Shaping an antibody against a radical SAM protein

A tyrosine on one of the target's helices was the landmark of this site, a broad aromatic ring among lysines and glutamates. The target was a radical SAM protein, or possibly one domain of it, and the binder was an antibody Fv.

Target: MTNKDIYVIIQSSINGDGLYYPAISIYFSGCDKVHKCFNCHNPEMQQLNYGFKTNTHSLIKDIEQILASWLNIYPTVAICYVGGEALAKWNRVATLEISKYFKEAYKEQIKNIFYSWRYLEDLQEIKKYIKYMDLGVLGEFKQELFQENHIPASSNQYIYDFKNNKKIKDIIKEEY

Starting antibody: VH: EVQLQQSGAELVKPGASVKLSCTASGFTDTFYFMHWVKQRPEQGLEWIGRIHPEYGITKYDPKFQGKATITADTSSNSAYLQLSSLTSEDTAVYYCSRLGDSGALDYWGQGTLVTVSA VL: DIQMTQSPSSLSASLGGKVTITCKASQDIKNDLAWYQHKPGKGPRLLIHYASKLQPGIPSRFSGSGSGRDYSFSISNLEPEDIATYYCLQDLPPDTFGGGTKLEIK

This is the structural model for those sequences.
Amino acid sequence: MTNKDIYVIIQSSINGDGLYYPAISIYFSGCDKVHKCFNCHNPEMQQLNYGFKTNTHSLIKDIEQILASWLNIYPTVAICYVGGEALAKWNRVATLEISKYFKEAYKEQIKNIFYSWRYLEDLQEIKKYIKYMDLGVLGEFKQELFQENHIPASSNQYIYDFKNNKKIKDIIKEEY
Amino acid sequence: EVQLQQSGAELVKPGASVKLSCTASGFTDTFYFMHWVKQRPEQGLEWIGRIHPEYGITKYDPKFQGKATITADTSSNSAYLQLSSLTSEDTAVYYCSRLGDSGALDYWGQGTLVTVSA
Amino acid sequence: DIQMTQSPSSLSASLGGKVTITCKASQDIKNDLAWYQHKPGKGPRLLIHYASKLQPGIPSRFSGSGSGRDYSFSISNLEPEDIATYYCLQDLPPDTFGGGTKLEIK
């Protein structure tokens, strides 16, 4: 339920979480993967109560303050659902509510982008929780498949475009 | 059956206030924006504003700032439009509307006629 | 605030014919545009959303196209029930309707 506490970190950044877009990232606490990833990029976020205690209403208001200034500068801003696992059982209701709010309120001024250890086939049973997502970075990080300067970081992962129902090309970062 | 039911017609005096209601039934989704739209006689449609009933977050067209106040009550599945300091310019049909899965305003009430007369 | 310029303000056409209505936005609205049919005594009826996507239950003789600032709406094979006023609506708050197009069939 939306009234239960969620623990998040919010980062407003111009870095790579937003793929093609400047990003406001919500780092959710806790991951529900049975076998945790070796060398997880956000190991602190695997804790259930790490970060700031909040609720969806307050979080939406905080994000809207950032959007108010950023949408004067950027034609499109990403809202990113990252951290431990945004689709963990204790996070997924909040993820749905926040993504629904921003897609309905801002339409194509925003892109909802989530990162998950789940592959596309793993999403069938929880499909309603990603209804308002534009893009997903899917699959667990695997160190042995690491790809320098790629998004996603390992070759088993992929970017999926839910609007057009297709995988899209990796994003290649420039060295400098 | 999915419905937006609006309150009945109002005949009011200049300078008074009126509060219109819109009650939603048959929807399974608890998180939706409710919008209000005005149409004066022989005129086009004008967007007034919206509310997210769960969070109480509103947005208004600047032309209706200070004229219109949108509120909601989730326990009765209702949204309200209050119009203050009524003038003849406020004589109109007022529609409520709700977003659907399309992301556009799929559902519309039947309209409420407000007549402002001395 | 985004202005929508809808043309023409009125149309007269024959049964079985085709009409086209345009809306021009004052800035790029990224296909966040819908088309509505409005008849007296009823609430508006959504026909097309996201510039070109036909609503379920709406006949395929209605269509929409466009991008950026320039959008078009067409009705082919006109029927008597198509007598109505048609509006575009841009969905970026504050939302803005076009001025409307009154369609008559002669």

All structures and outcomes were computed rather than measured, so every effect on binding is a prediction that no experiment has tested. Numbering runs sequentially along each chain. Antibody residues carry VH or VL, and all others, including that landmark Tyr101, belong to the target.

The first candidate changed VH Arg50 to Val, VH Asp101 to Tyr and VL Asp91 to Tyr. The arginine had hydrogen-bonded to the Ala105 backbone, the VH aspartate had paired with Lys131, and the VL aspartate had rested against Lys107. The calculation strongly disfavored it, and the starting antibody remained the current lead. No reliable complex emerged, perhaps because valine cannot donate that hydrogen bond and tyrosine cannot form a salt bridge.

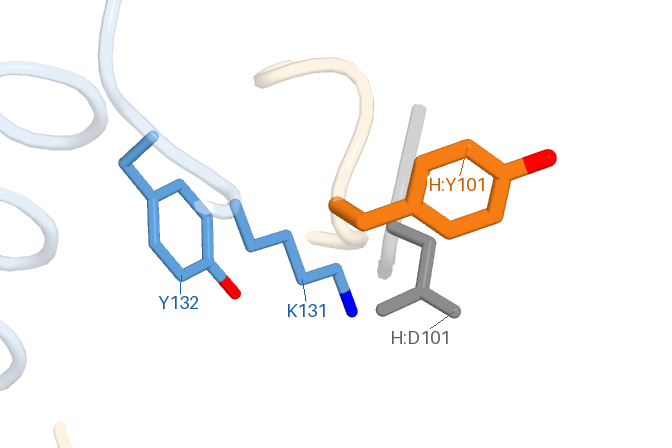
VH Asp101 to Tyr on the lead's pose near Lys131 and Tyr132, with the old side chain gray, the new orange and target residues blue. Each close-up shows one of several predicted models, with close polar atoms joined by dashes; the discussion ignores those that don't recur across predictions.

Next came VH Tyr55 to Lys, VH Asp101 to Met and VL Asp32 to Leu. VH Tyr55 had hydrogen-bonded to Thr56 and lain against His57, Ile60 and Tyr101, VH Asp101 had held Lys131, and VL Asp32 had met Lys107 and Glu108. This was predicted to be highly deleterious. The placement became uncertain, plausibly because a charge entered a largely nonpolar patch while the salt bridge disappeared.

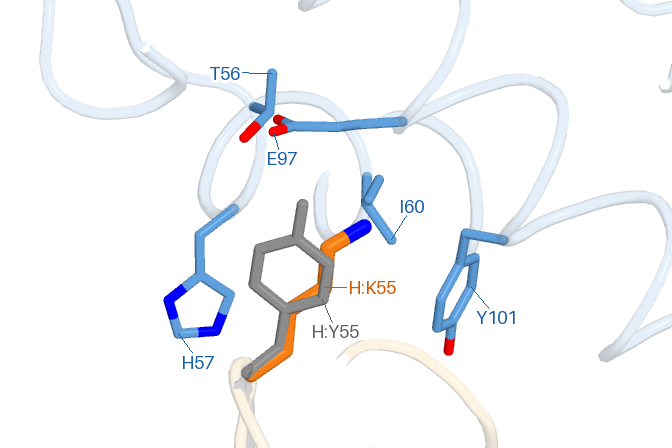
VH Tyr55 to Lys on the lead's pose, with Thr56, His57, Ile60 and Tyr101.

Another candidate combined VH Phe33 to Pro, VH Gly103 to Ser and VL Asp32 to Ser. The phenylalanine had covered Tyr101, Glu104 and Ala105, the glycine had grazed Lys107, and the aspartate had hydrogen-bonded to the Glu108 backbone. Predicted binding diminished sharply, with no dependable pose. Proline probably could not cover the helix as the aromatic ring had.

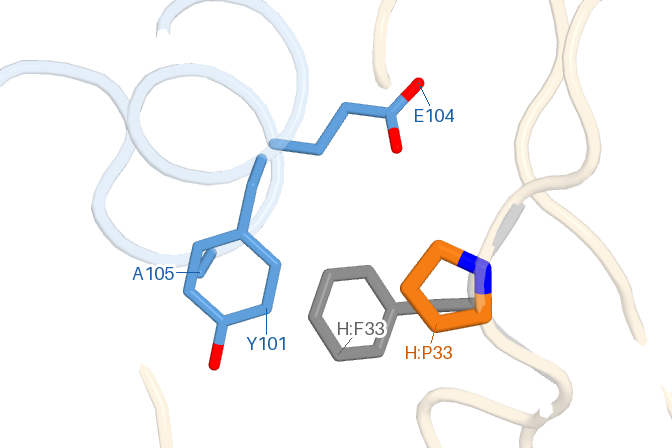
VH Phe33 to Pro on the lead's pose, facing Tyr101, Glu104 and Ala105.

Then came VH Phe31 to Tyr, VH Tyr55 to Val and VL Asp32 to Glu. The originals had contacted Glu97 and Lys100, the patch around Ile60, and Lys107 and Glu108, respectively. The calculation favored this candidate, which became the current lead. VH Tyr31 touched Met1 and kept its backbone bond to Lys100. VH Val55 gave up the hydrogen bonds there but kept the packing and added Lys61, suggesting that nonpolar contact could suffice. VL Glu32 preserved the aspartate's contacts, while VL Lys30 and VL Tyr50 gained hydrogen bonds to Thr76 and Glu108. No single substitution could be credited.

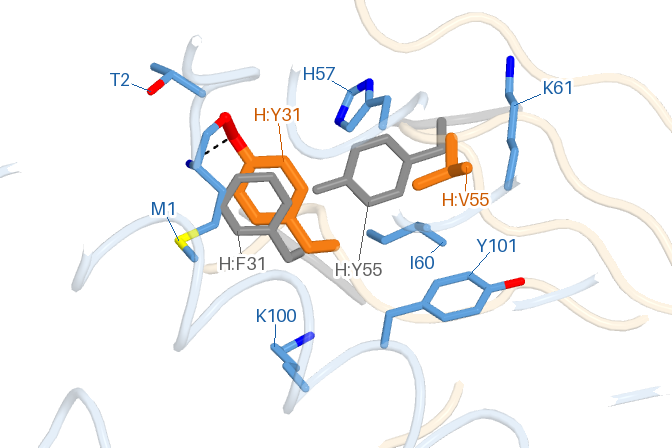
VH Tyr55 to Val and VH Phe31 to Tyr, with Met1, His57, Ile60, Lys61, Lys100 and Tyr101.

On that background came VH Tyr32 to Asn, VL Tyr50 to Leu and VL Pro93 to Asp. VH Tyr32 had brushed Glu104, VL Tyr50 had hydrogen-bonded to Glu108 and Lys163, and the proline had leaned on Tyr106. The result was computed to be very unfavorable, leaving the pose unresolved. A carboxylate may have been a poor partner for the Tyr106 ring.

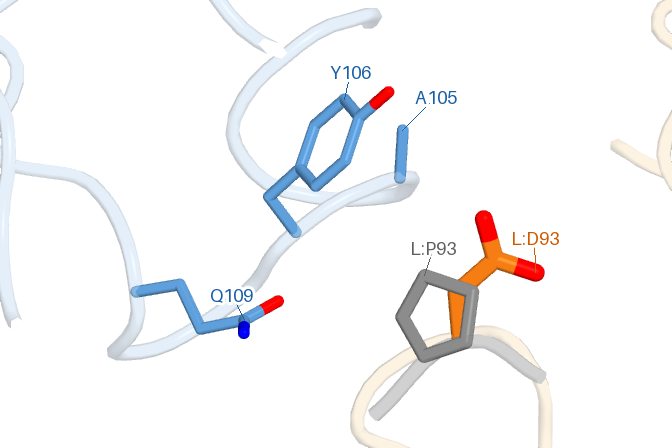
VL Pro93 to Asp on the lead's pose, near Ala105, Tyr106 and Gln109.

The following candidate carried VH Tyr32 to Phe, VH Lys59 to Thr and VH Leu99 to Val. The tyrosine had skimmed Glu104, the lysine had skimmed Glu64 and Tyr106, and the leucine had packed against Glu104. It was predicted to be deleterious. VH Phe32 settled against Glu104, but the threonine and valine made no lasting contact, probably for lack of reach.

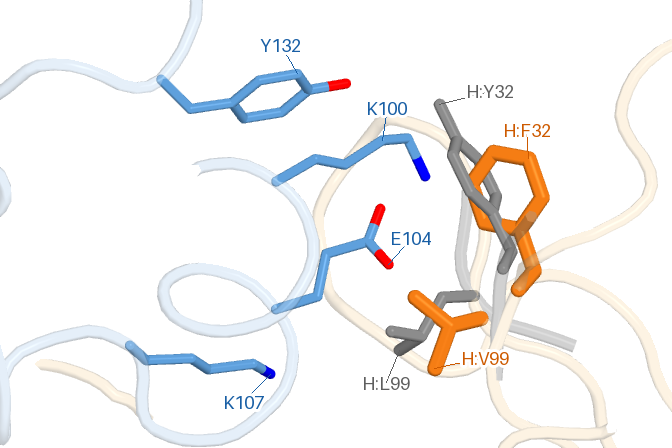
VH Tyr32 to Phe and VH Leu99 to Val, with Lys100, Glu104 and Lys107.

VH Arg50 to Glu, VH Glu54 to Asp and VH Val55 to Leu altered a single loop. These positions had engaged Ala105, His57 and the Ile60 patch, respectively. The calculation heavily disfavored the combination and found no convincing pose. Glutamate, unlike arginine, cannot donate a hydrogen bond to a backbone carbonyl, which may have contributed.

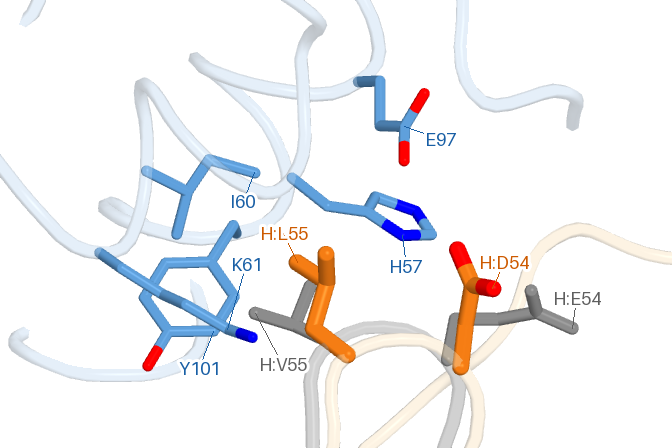
VH Val55 to Leu and VH Glu54 to Asp on the lead's pose, with His57, Ile60, Lys61 and Tyr101.

Then came VH Asp29 to Ala, VH Tyr32 to Leu and VH Leu99 to Asn. The aspartate had formed a salt bridge with Lys100, and the other two had bordered Glu104. These were predicted to diminish binding greatly. The alanine and new leucine lost touch with the target, the asparagine only grazed Lys107, and VL Tyr50 released Glu108. Losing both the charge pair and the packing likely mattered.

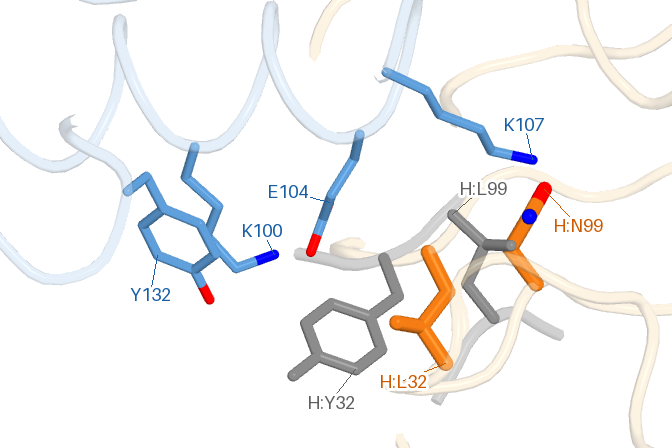
VH Leu99 to Asn and VH Tyr32 to Leu, with Lys100, Glu104 and Lys107.

Another set comprised VH Phe33 to Leu, VH Ile57 to Val and VL Tyr50 to Thr. The old residues had met the Tyr101 helix, Lys61 and Glu64, and Glu108 and Lys163, respectively. It was computed to be strongly unfavorable, with no trustworthy complex. Every side chain shrank, possibly leaving gaps.

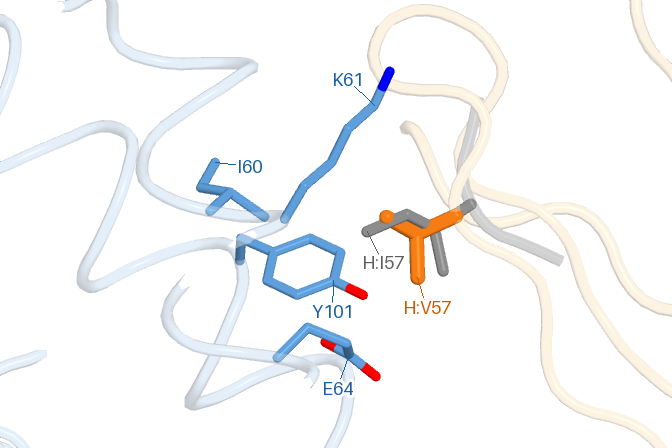
VH Ile57 to Val, near Ile60, Lys61, Glu64 and Tyr101.

VL Glu32 to Tyr, VL Tyr50 to Ser and VL Asp91 to Asn replaced residues that together had contacted Lys107, Glu108 and Lys163. The calculation disfavored this by a wide margin and could not place the antibody securely. Removing both acids beside Lys107 may have cost electrostatic attraction.

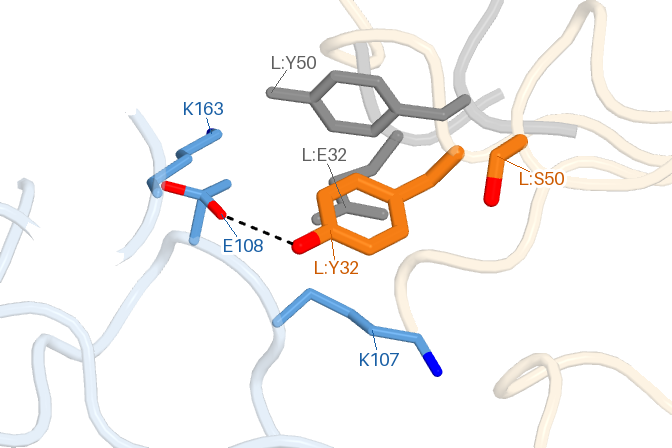
VL Glu32 to Tyr and VL Tyr50 to Ser, with Lys107, Glu108 and Lys163.

Next were VH Leu99 to Val, VL Glu32 to Leu and VL Pro93 to Ser, whose predecessors had touched Glu104, Lys107 and Glu108, and Tyr106, respectively. A large deleterious effect was predicted, and the pose was uncertain. VH Val99 had allowed a pose earlier, so suspicion fell more on the VL substitutions.

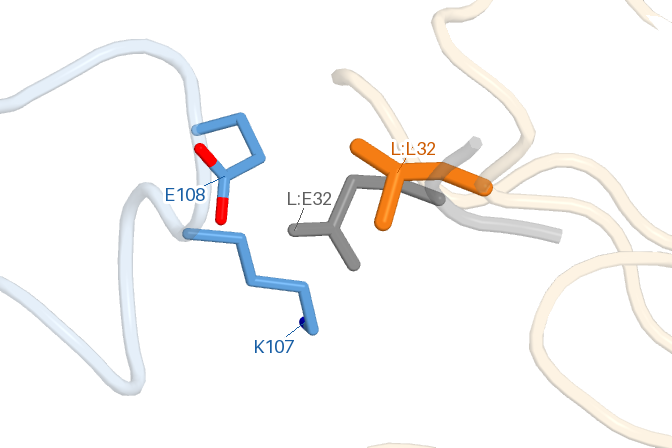
VL Glu32 to Leu, beside Lys107 and Glu108.

A further candidate joined VH Tyr31 to Phe, VH Val55 to Phe and VL Glu32 to Asn. The outgoing residues had contacted Met1 and Lys100, the Ile60 patch, and Lys107 and Glu108. This too was computed to be very unfavorable, without a settled pose. The starting antibody had accommodated rings at both VH positions, so the missing VL acid was a plausible cause.

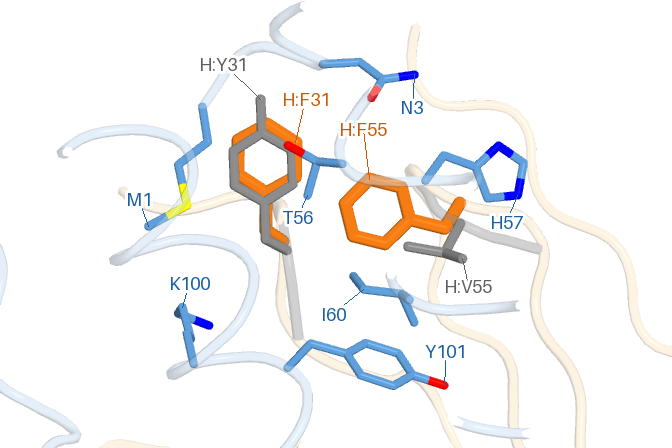
VH Val55 to Phe and VH Tyr31 to Phe, with Met1, His57, Ile60, Lys100 and Tyr101.

Then followed VH His52 to Val, VH Ile57 to Leu and VH Leu99 to Ser. The histidine had packed against Tyr101, the isoleucine against Lys61 and Glu64, and the leucine against Glu104. Predicted binding diminished steeply, and no clear complex formed. Smaller side chains probably left Tyr101 and Glu104 poorly covered.

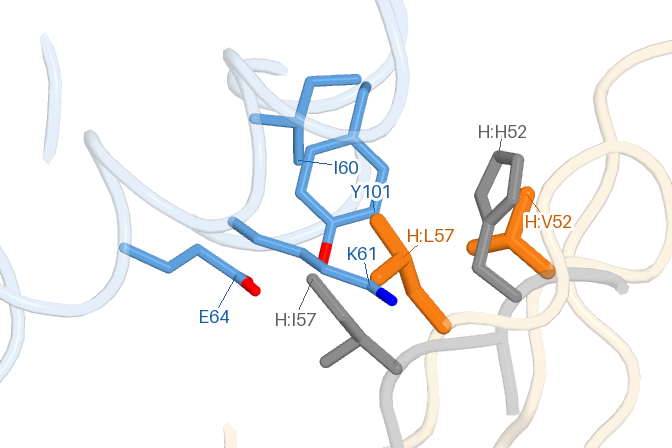
VH Ile57 to Leu and VH His52 to Val, with Lys61, Glu64 and Tyr101.

The next candidate changed VH Tyr31 to Phe, VL Tyr50 to Met and VL Asp91 to Ala. VH Tyr31 had met Met1 and Lys100, VL Tyr50 had bonded to Glu108 and Lys163, and the aspartate had adjoined Lys107. It was predicted to boost binding and became the current lead. VH Phe31 packed against Ile60 and Glu97 and kept the Lys100 backbone bond, while the methionine and alanine only brushed Glu108 and Lys107. The ring's packing may have helped, but the contacts did not fully explain the gain. Neither replaced VL side chain appeared indispensable.

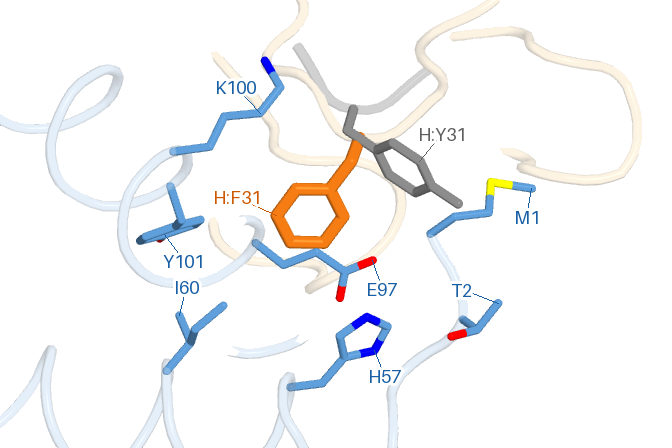
VH Tyr31 to Phe, with Met1, Ile60, Glu97 and Lys100.

From there came VH Phe31 to Tyr, VH Pro53 to Leu and VL Asp95 to Glu. The phenylalanine had touched Ile60, Glu97 and Lys100, and the others had made no persistent contact. This was predicted to be beneficial and took over as the current lead. VH Tyr31 retained Glu97 and Lys100, VH Leu53 stayed clear of the target, and VL Glu95 just reached Lys107. Elsewhere, contacts with His57 and Glu64 were lost. The longer acid might have helped, though the contacts offered little explanation.

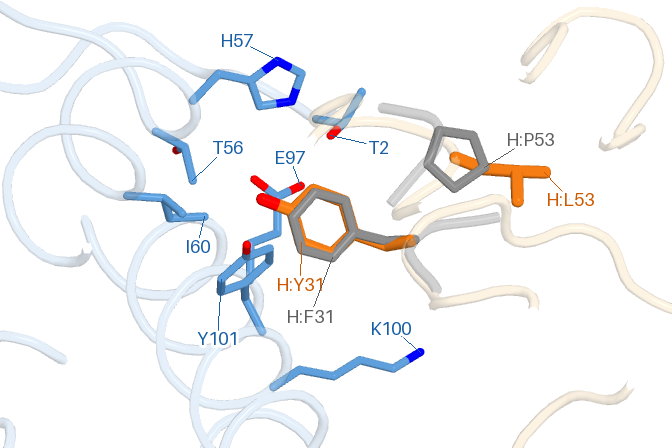
VH Phe31 to Tyr and VH Pro53 to Leu, with His57, Ile60, Glu97 and Lys100.

Another candidate introduced VH Tyr31 to Val, VH Ile57 to Phe and VL Glu95 to Asp, where the old residues had met Glu97 and Lys100, Lys61, and, faintly, Lys107. The calculation strongly disfavored it. The valine and aspartate made no stable contact, and VH Asp29 lost its salt bridge to Lys100. VH Phe57 spread over Ile60, Lys61 and Tyr101, while VH Val55 lost Ile60 and Tyr101, suggesting that the new ring displaced its neighbor.

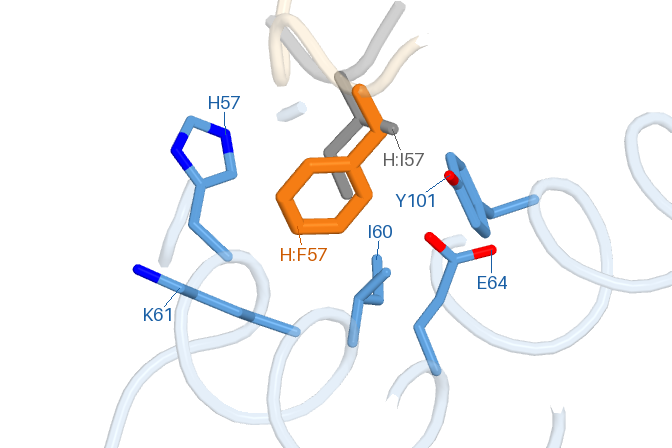
VH Ile57 to Phe, with Ile60, Lys61 and Tyr101.

The best design was therefore the one that introduced VH Leu53 and VL Glu95. It also carried VH Tyr31, VH Val55, VL Glu32, VL Met50 and VL Ala91. Its modeled interface was well defined, and it was computed to be far more favorable than the start.

Final antibody: VH: EVQLQQSGAELVKPGASVKLSCTASGFTDTYYFMHWVKQRPEQGLEWIGRIHLEVGITKYDPKFQGKATITADTSSNSAYLQLSSLTSEDTAVYYCSRLGDSGALDYWGQGTLVTVSA VL: DIQMTQSPSSLSASLGGKVTITCKASQDIKNELAWYQHKPGKGPRLLIHMASKLQPGIPSRFSGSGSGRDYSFSISNLEPEDIATYYCLQALPPETFGGGTKLEIK

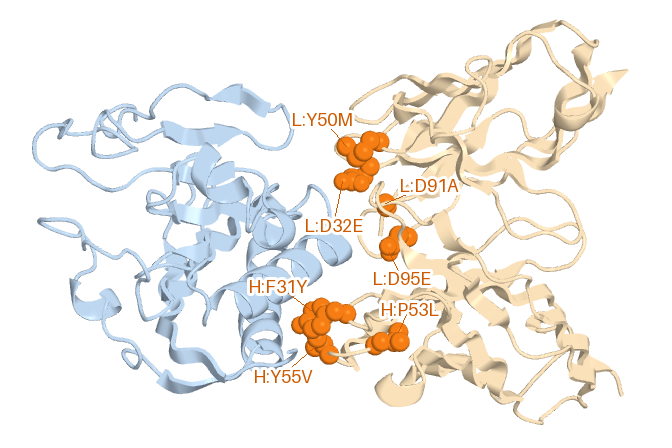
The final complex, with the target pale blue, the antibody pale orange and side chains differing from the start as orange spheres.

The predictions favored covering the Tyr101 helix with rings and nonpolar side chains: VH Phe33 and VH His52 on Tyr101, VH Leu99 on Glu104, and an aromatic at VH position 31 near Glu97. Beside these, VH Val55 and VH Ile57 met Ile60 and Lys61, and VL Pro93 met Tyr106. Polar support came from VH Asp29 and VH Asp101 pairing with Lys100 and Lys131, and from VH Arg50 bonding to the Ala105 backbone. An acid at VL position 32, beside Lys107, persisted in every lead despite the like charge of Glu108.

Because substitutions always came in groups, the individual lessons remained inferences. Still, the predictions argued against removing those charged partners, shrinking the side chains over the Tyr101 helix, or putting a charge or added bulk into the packing around Ile60.